# Designing a minibinder against a bacterial host attachment protein

A histidine in a surface loop lies at the heart of this site on the target, a bacterial host attachment protein. A 77-residue minibinder meets it with its second and third helices. All structures here are computed, and every statement about binding is a prediction from a modeled interface, not a measurement.

Target sequence: MKKEAGLWIDHRKAVIVIVTDKGEETKEITSNVEKRVRFSGGSHSVSADGRQQATAEDQRDRKYANHLNRYYDEVVAYIHDAETVQIFGPGEAKGELEKRLGRKNFAGHVDVIETVDKMTDRQIAAKVRLRFKDE

Starting binder: PGPKATLQEALGRLPPERRELETIWARNALKRGNFRVFRSVLRSIARLAGSPELAAVARPEVAEALFREMRAELAAQ

Computed backbone of the complex, before any changes:
């Protein structure tokens, strides 16, 4: 079955449009990553035991990365069987998702990756419908 | 130079990380026998590399011949 996907993504949410022969659907996946976890962690000045501070910072960084990866895995699950994917977004999430797709043995292709600050669901759908029709 | 050489030349123009990703996707399309995805990868590489020569290779009839050649080579490994 021919399946094309397009999405806008940042670290807080992904808006995914999927087009197949049977129709079009839109899905929103929200990240539960709290940005404050990265900034609210109690990093104190290095004391006589710098190991404790480094360990706490390492744990916080691993927690944030783990949450982002779980969020990306949820997105990947939605698009993993698409023949092509277009990825839009304002920041680093689009590239991070692309790398995650590669690590998950994505069988399709990331056709477009582009910096876009804002997109409506209709704008995403239009781009996906154009790609679907071009096939 | 032939279509395969044109592809390799265009891949050589890409930054290393991008080249690696596009190569992975092309190889997966070859393994799965998915011509549509393979052709999509060719078009993406042509655009990223600025290669009108590879864009011409990505046209269906030329790309199909290249696809079959490269699938045969992969199967011989």
């Amino acid at each position: 079955m021919k399946k094309e996907a397009g999405l806008w993504i940042d670290h807080r949410k992904a808006v995914i449009v999927i087009v197949t022969d049977k129709g079009e659907e839109t899905k929103e996946i929200t990240s539960n990553v709290e940005k404050r976890v990265r900034f609210s962690g109690g990093s104190h000045s290095v004391s006589a035991d710098g190991r404790q501070q480094a360990t706490a910072e390492d744990q916080r960084d691993r927690k944030y990365a783990n949450h982002l990866n779980r969020y990306y895995d949820e997105v990947v699950a939605y698009i993993h069987d698409a023949e092509t994917v277009q990825i839009f977004g304002p920041g680093e999430a689009k590239g991070e998702l692309e790398k995650r797709l590669g690590r998950k043995n994505f069988a399709g292709h990331v056709d477009v990756i582009e910096t876009v600050d804002k997109m409506t669901d209709r704008q995403i759908a239009a781009k996906v419908r154009l790609r679907f029709k071009d096939e | 130079p032939g279509p395969k050489a044109t592809l390799q030349e265009a891949l050589g123009r890409l930054p290393p990380e991008r080249r690696e990703l596009e190569t992975i996707w092309a190889r997966n399309a070859l393994k799965r026998g998915n011509f549509r995805v393979f052709r999509s990868v060719l078009r993406s590489i042509a655009r990223l590399a600025g290669s009108p020569e590879l864009a011409a290779v990505a046209r269906p009839e030329v790309a199909e011949a290249l696809f079959r050649e490269m699938r045969a080579e992969l199967a011989a490994q």

Binder residues E22, W25, S40 and V41 initially surround that histidine, H109. Further out, binder E17, R18 and R36 form salt bridges with target K99, E98 and E83, respectively. Each variant is made from, and compared with, the best design so far.

## 1. I24Q

Binder I24, in helix 2, has no steady target contact. With glutamine there, predicted binding is about level. Q24 hydrogen-bonds to the backbone of target G102, perhaps merely replacing a bond to water. The starting design is kept.

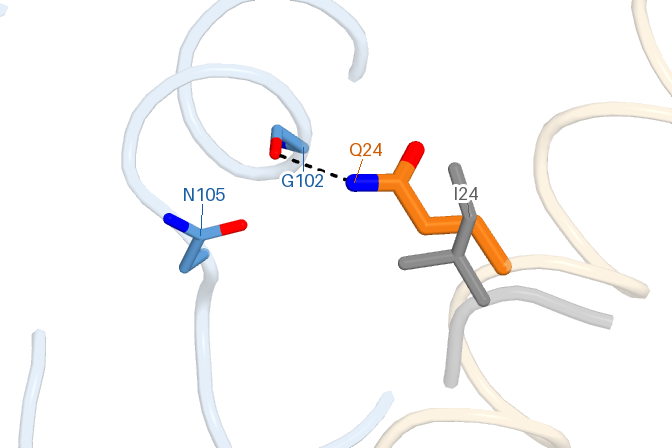
I24Q near target G102 and N105, with the old side chain gray, the new one orange and target residues blue. Each close-up shows one of several predicted models, with close polar atoms joined by dashes; the text goes by what most predictions agree on, which may be fewer bonds.

## 2. V37Y

Binder V37, in helix 3, rests against target E83 and G108. The tyrosine variant is probably a weaker binder than the start. It has no reliable modeled pose, possibly because the ring cannot fit so near the target's backbone.

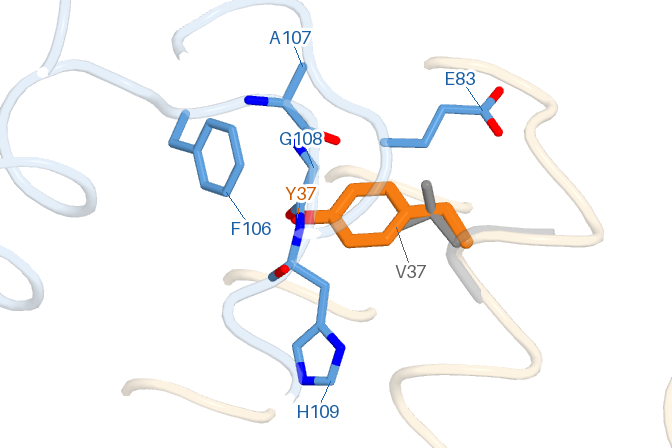
V37Y laid onto the earlier design's pose, with target E83, G108 and H109.

## 3. V37H

Histidine replaces the same valine beside target E83 and G108. This makes predicted binding weaker. The binder cannot be placed with confidence; a polar ring may be a poor substitute for a compact hydrocarbon.

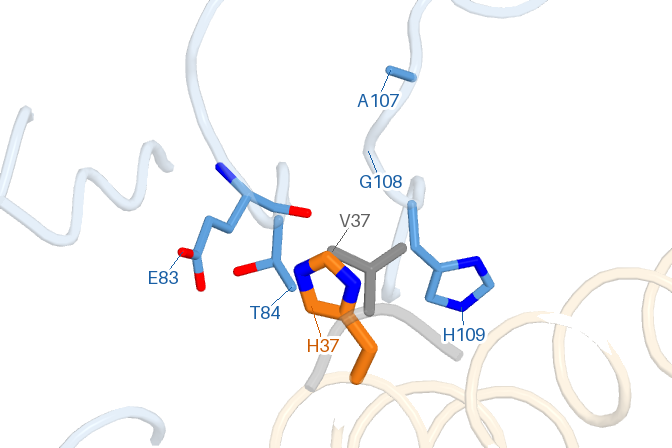
V37H beside target E83, G108 and H109.

## 4. V37L

The binder's valine against target E83 and G108 becomes leucine. The computed outcome is a decline in binding. No dependable pose emerges, which suggests that shape matters here as well as hydrophobicity.

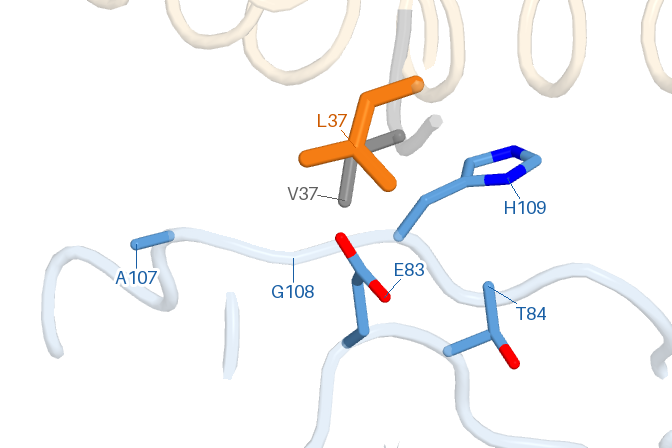
V37L with target E83, T84 and G108.

## 5. R36K

Lysine replaces binder R36, the helix 3 salt-bridge partner of target E83. The modeled interface is plausibly less stable. Its geometry is uncertain, but lysine, despite keeping the charge, may lack arginine's reach and forked hydrogen bonding.

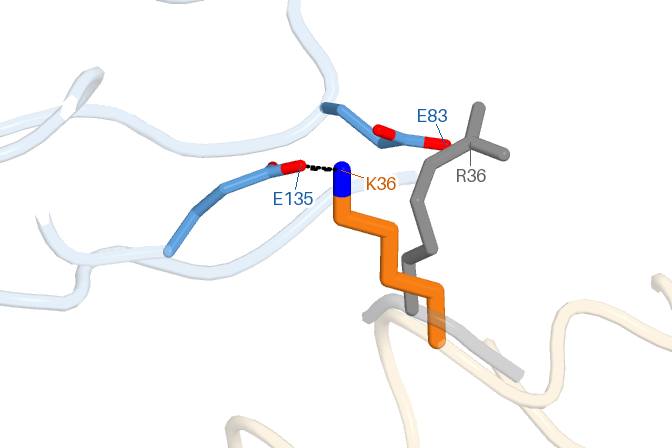
R36K near target E83 and E135.

## 6. L48E

Binder L48, in helix 3, makes no lasting contact with the target. Given glutamate there, predicted binding rises sharply. E48 has no steady partner either, and although binder S40 now nestles against target H109, the contacts do not explain so large a gain. L48E is carried forward.

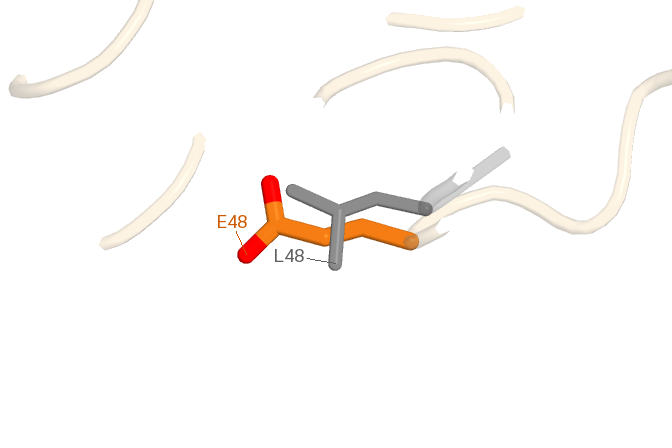
L48E, with no target residue close enough to draw.

## 7. N34I

In the best design so far, binder loop residue N34 hydrogen-bonds to target E83. With isoleucine there, predicted binding is far down. I34 only grazes target A107, and among other rearrangements binder R43 loses its salt bridge to target D134. Depriving E83 of a polar partner likely contributes.

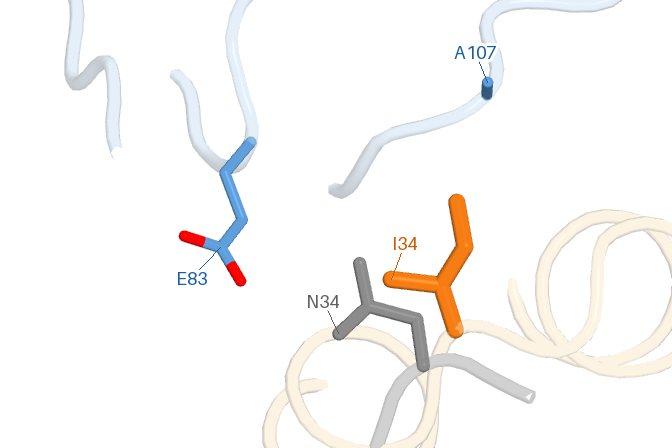
N34I beside target E83 and A107.

## 8. W25Y

Binder W25, in helix 2, now lies against target G102, H109 and V110. The tyrosine variant is predicted to be much the stronger binder. Y25 keeps the H109 and V110 packing and hydrogen-bonds to target E98, while binder L21 leaves E98. Tyrosine seems to suit this spot by offering both a flat ring and a donor for the carboxylate. W25Y is kept alongside L48E.

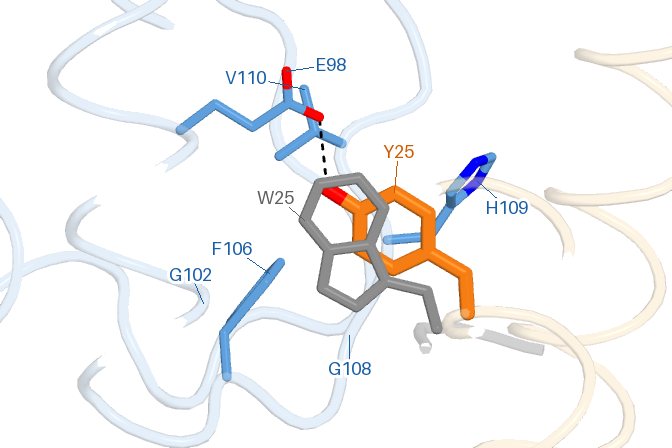
W25Y among target E98, G102, H109 and V110.

## 9. V41S

Serine replaces binder V41, which sits in helix 3 against target H109. This makes computed binding much weaker. No trustworthy pose is found; serine is probably too small and polar to support the histidine ring.

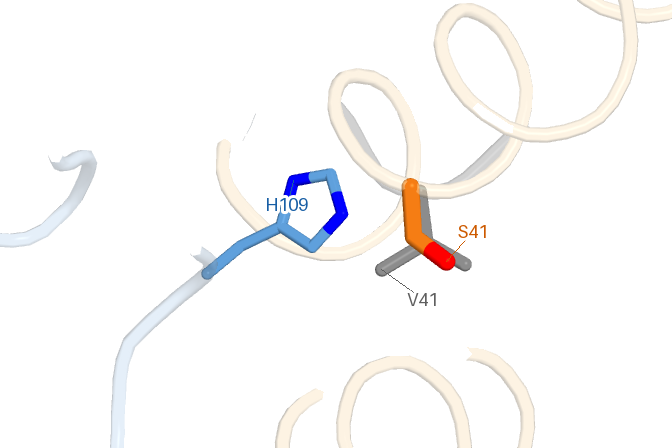
V41S next to target H109.

## 10. V37L

Binder V37, still touching target E83 and G108, becomes leucine, this time with Y25 and E48 present. The predicted outcome is a steep decline in binding. The pose is again unresolved, so gains elsewhere apparently do not make room for leucine.

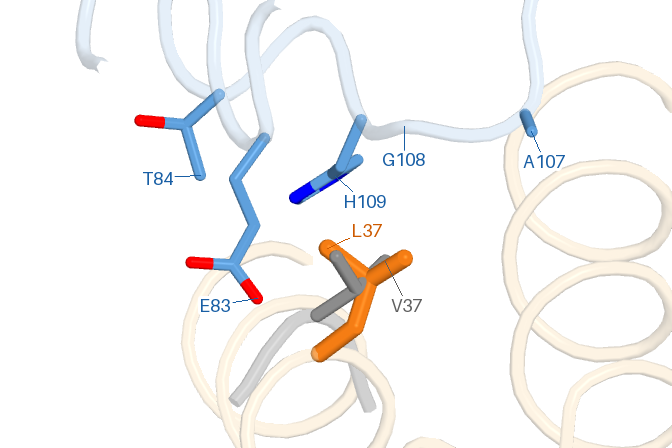
V37L near target E83, A107 and G108.

## 11. V41T

Threonine takes the place of binder V41 against target H109. The modeled interface is plausibly far less stable, and the binder's placement is uncertain. Since threonine nearly matches valine in shape, trading a methyl for a hydroxyl is the likely cost.

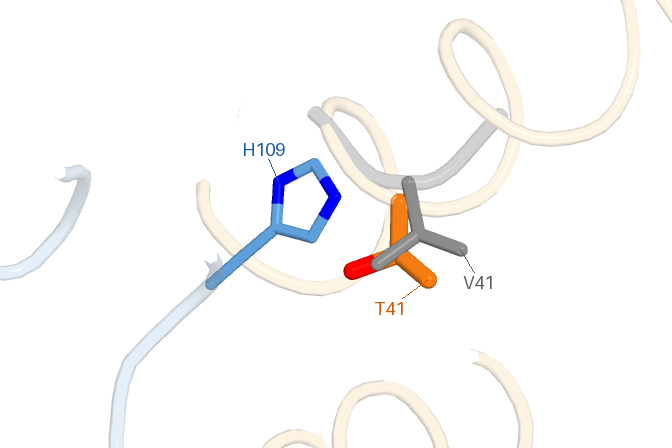
V41T beside target H109.

## 12. R47N

Binder R47, in helix 3, hydrogen-bonds to the backbone of target D111. Given asparagine, expected binding stays roughly level. N47 holds no steady contact, suggesting that the bond adds little. The best design so far retains R47.

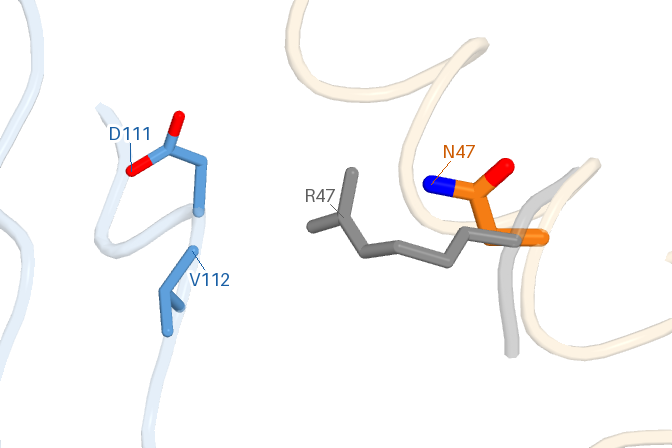
R47N near target D111 and V112.

## 13. V37S

Serine replaces binder V37 against target E83 and G108. Predicted binding is far down. There is no reliable pose to inspect, but with both larger and smaller residues faring worse, a close nonpolar fit seems necessary.

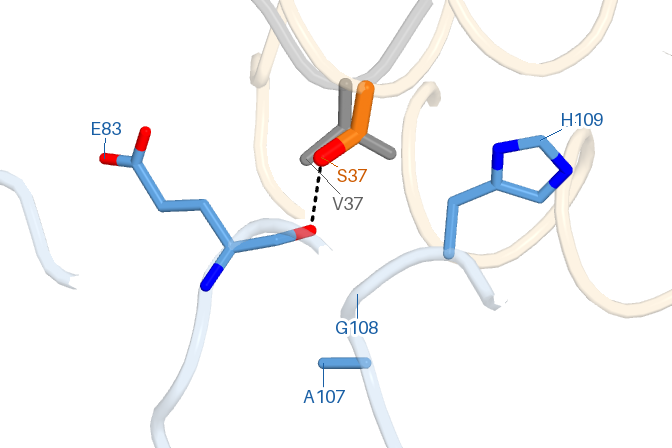
V37S with target E83, A107 and G108.

## 14. S44T

Binder S44, in helix 3, hydrogen-bonds to the backbone of target D111. The threonine variant is predicted to be the stronger binder. T44 keeps that bond and also leans on target H109, so its extra methyl likely adds packing at no polar cost. S44T is carried forward.

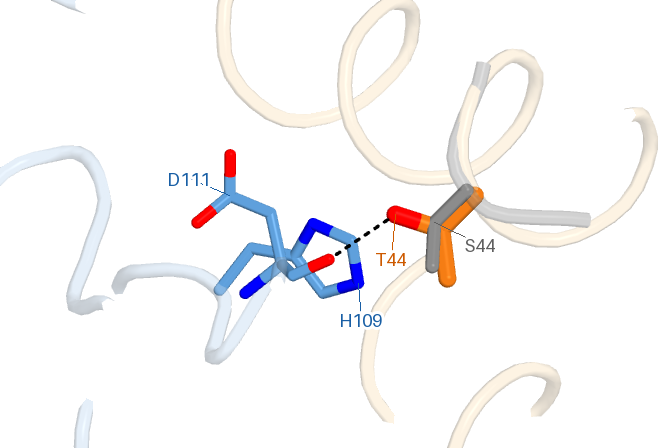
S44T beside target H109 and D111.

## 15. Y25F

Phenylalanine replaces binder Y25, which hydrogen-bonds to target E98 and covers H109 and V110. This makes predicted binding much weaker. F25 touches target E98, F106, H109 and V110 but cannot form the bond. Binder E17 and L21 gain contacts, while S40 and R43 lose their links to target R131 and D134. Only the hydroxyl has been removed, which points to its bond with E98 as important.

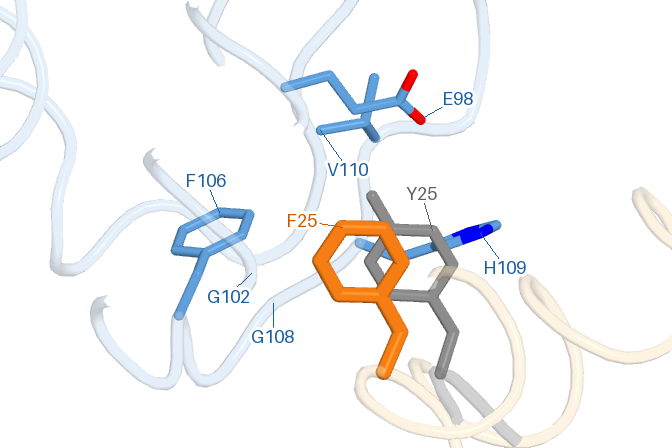
Y25F among target E98, F106, H109 and V110.

## 16. Y25L

The binder's tyrosine against target E98, H109 and V110 becomes leucine. The computed outcome is a large decline in binding. No convincing pose emerges, presumably because both ring and hydroxyl are gone.

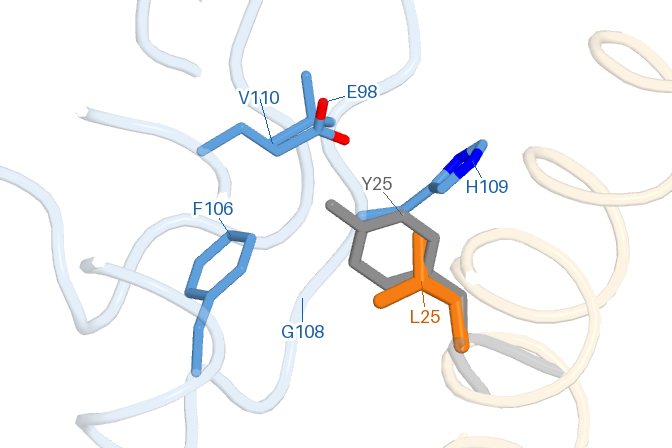
Y25L laid onto the earlier design's pose, with target E98, H109 and V110.

## 17. V41I

Isoleucine lengthens binder V41, a neighbor of target H109, by one carbon. The modeled interface is plausibly much less stable. I41 still meets H109, but binder S40 and R36 lose their packing against target H109 and E83, respectively. The added bulk may nudge helix 3 out of its close fit.

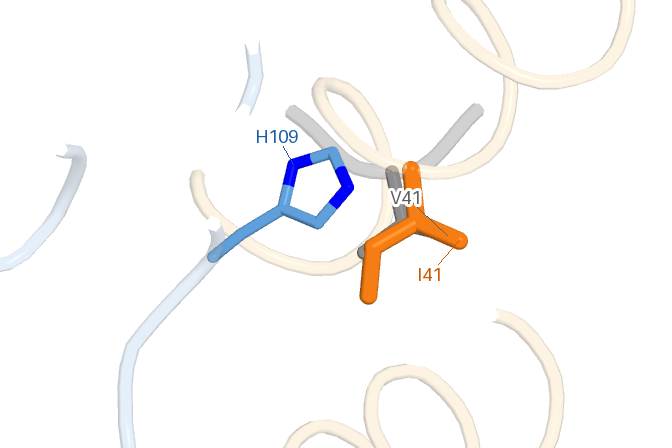
V41I next to target H109.

## 18. V41F

Phenylalanine replaces the same valine against target H109. Predicted binding drops steeply. The complex cannot be modeled with confidence, consistent with a space too tight for an aromatic ring.

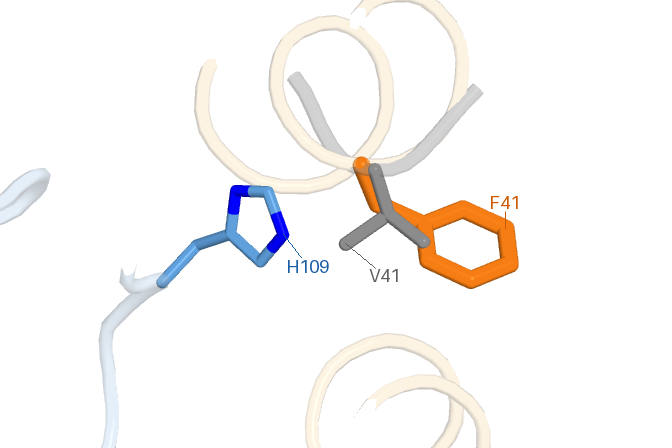
V41F near target H109.

## 19. R39Y

Binder R39, in helix 3, hydrogen-bonds to the backbone of target E135. With tyrosine there, predicted binding is far down. The binder shifts, Y39 lies against target R100, and binder S40 loses its hydrogen bond to target R131. Arginine may help orient the helix toward the target's acidic tail.

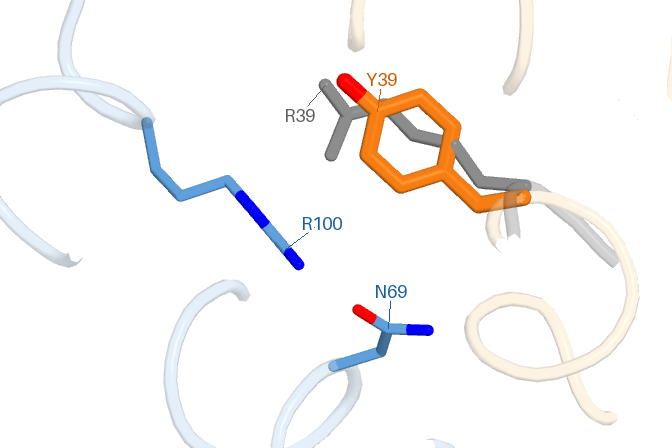
R39Y with the old binder laid onto the new pose, showing target N69 and R100.

## The final design

The best design overall is variant 14, which carries W25Y, S44T and L48E and is predicted to bind far better than the start.

Final binder: PGPKATLQEALGRLPPERRELETIYARNALKRGNFRVFRSVLRTIAREAGSPELAAVARPEVAEALFREMRAELAAQ

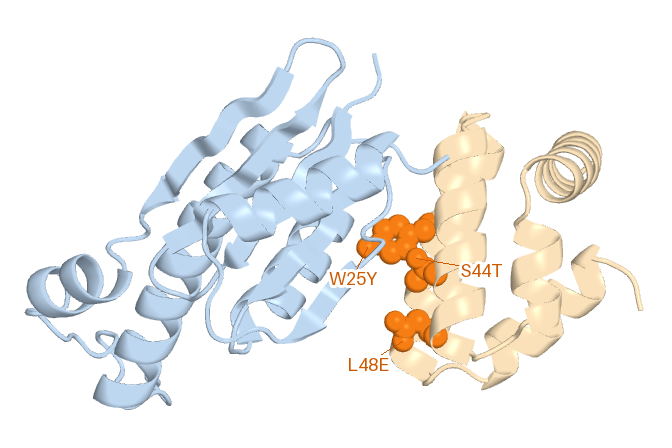
The whole final complex, with the target pale blue, the binder pale orange and side chains that differ from the start as orange spheres.

## What this target wants from a binder

The predictions favor close packing around target H109 and its loop, bordered by polar contacts. At binder position 25 they favor tyrosine, whose ring covers target H109 and V110 while its hydroxyl reaches E98. Binder positions 37 and 41, against target G108 and H109, do best with valine. Threonine at 44 combines H109 packing with a bond to the target's D111 backbone.

Around that core, the predictions favor keeping binder N34 and R36 near target E83, and binder R39 near target E135. They also strongly prefer glutamate to leucine at binder position 48, for reasons the contacts leave open. Binder positions 24 and 47 each tolerate the one mutation tried.

The changes to avoid, on these predictions, are larger or more polar side chains at 37 and 41, loss of the hydroxyl at 25, lysine at 36, and hydrophobic or aromatic replacements like N34I and R39Y.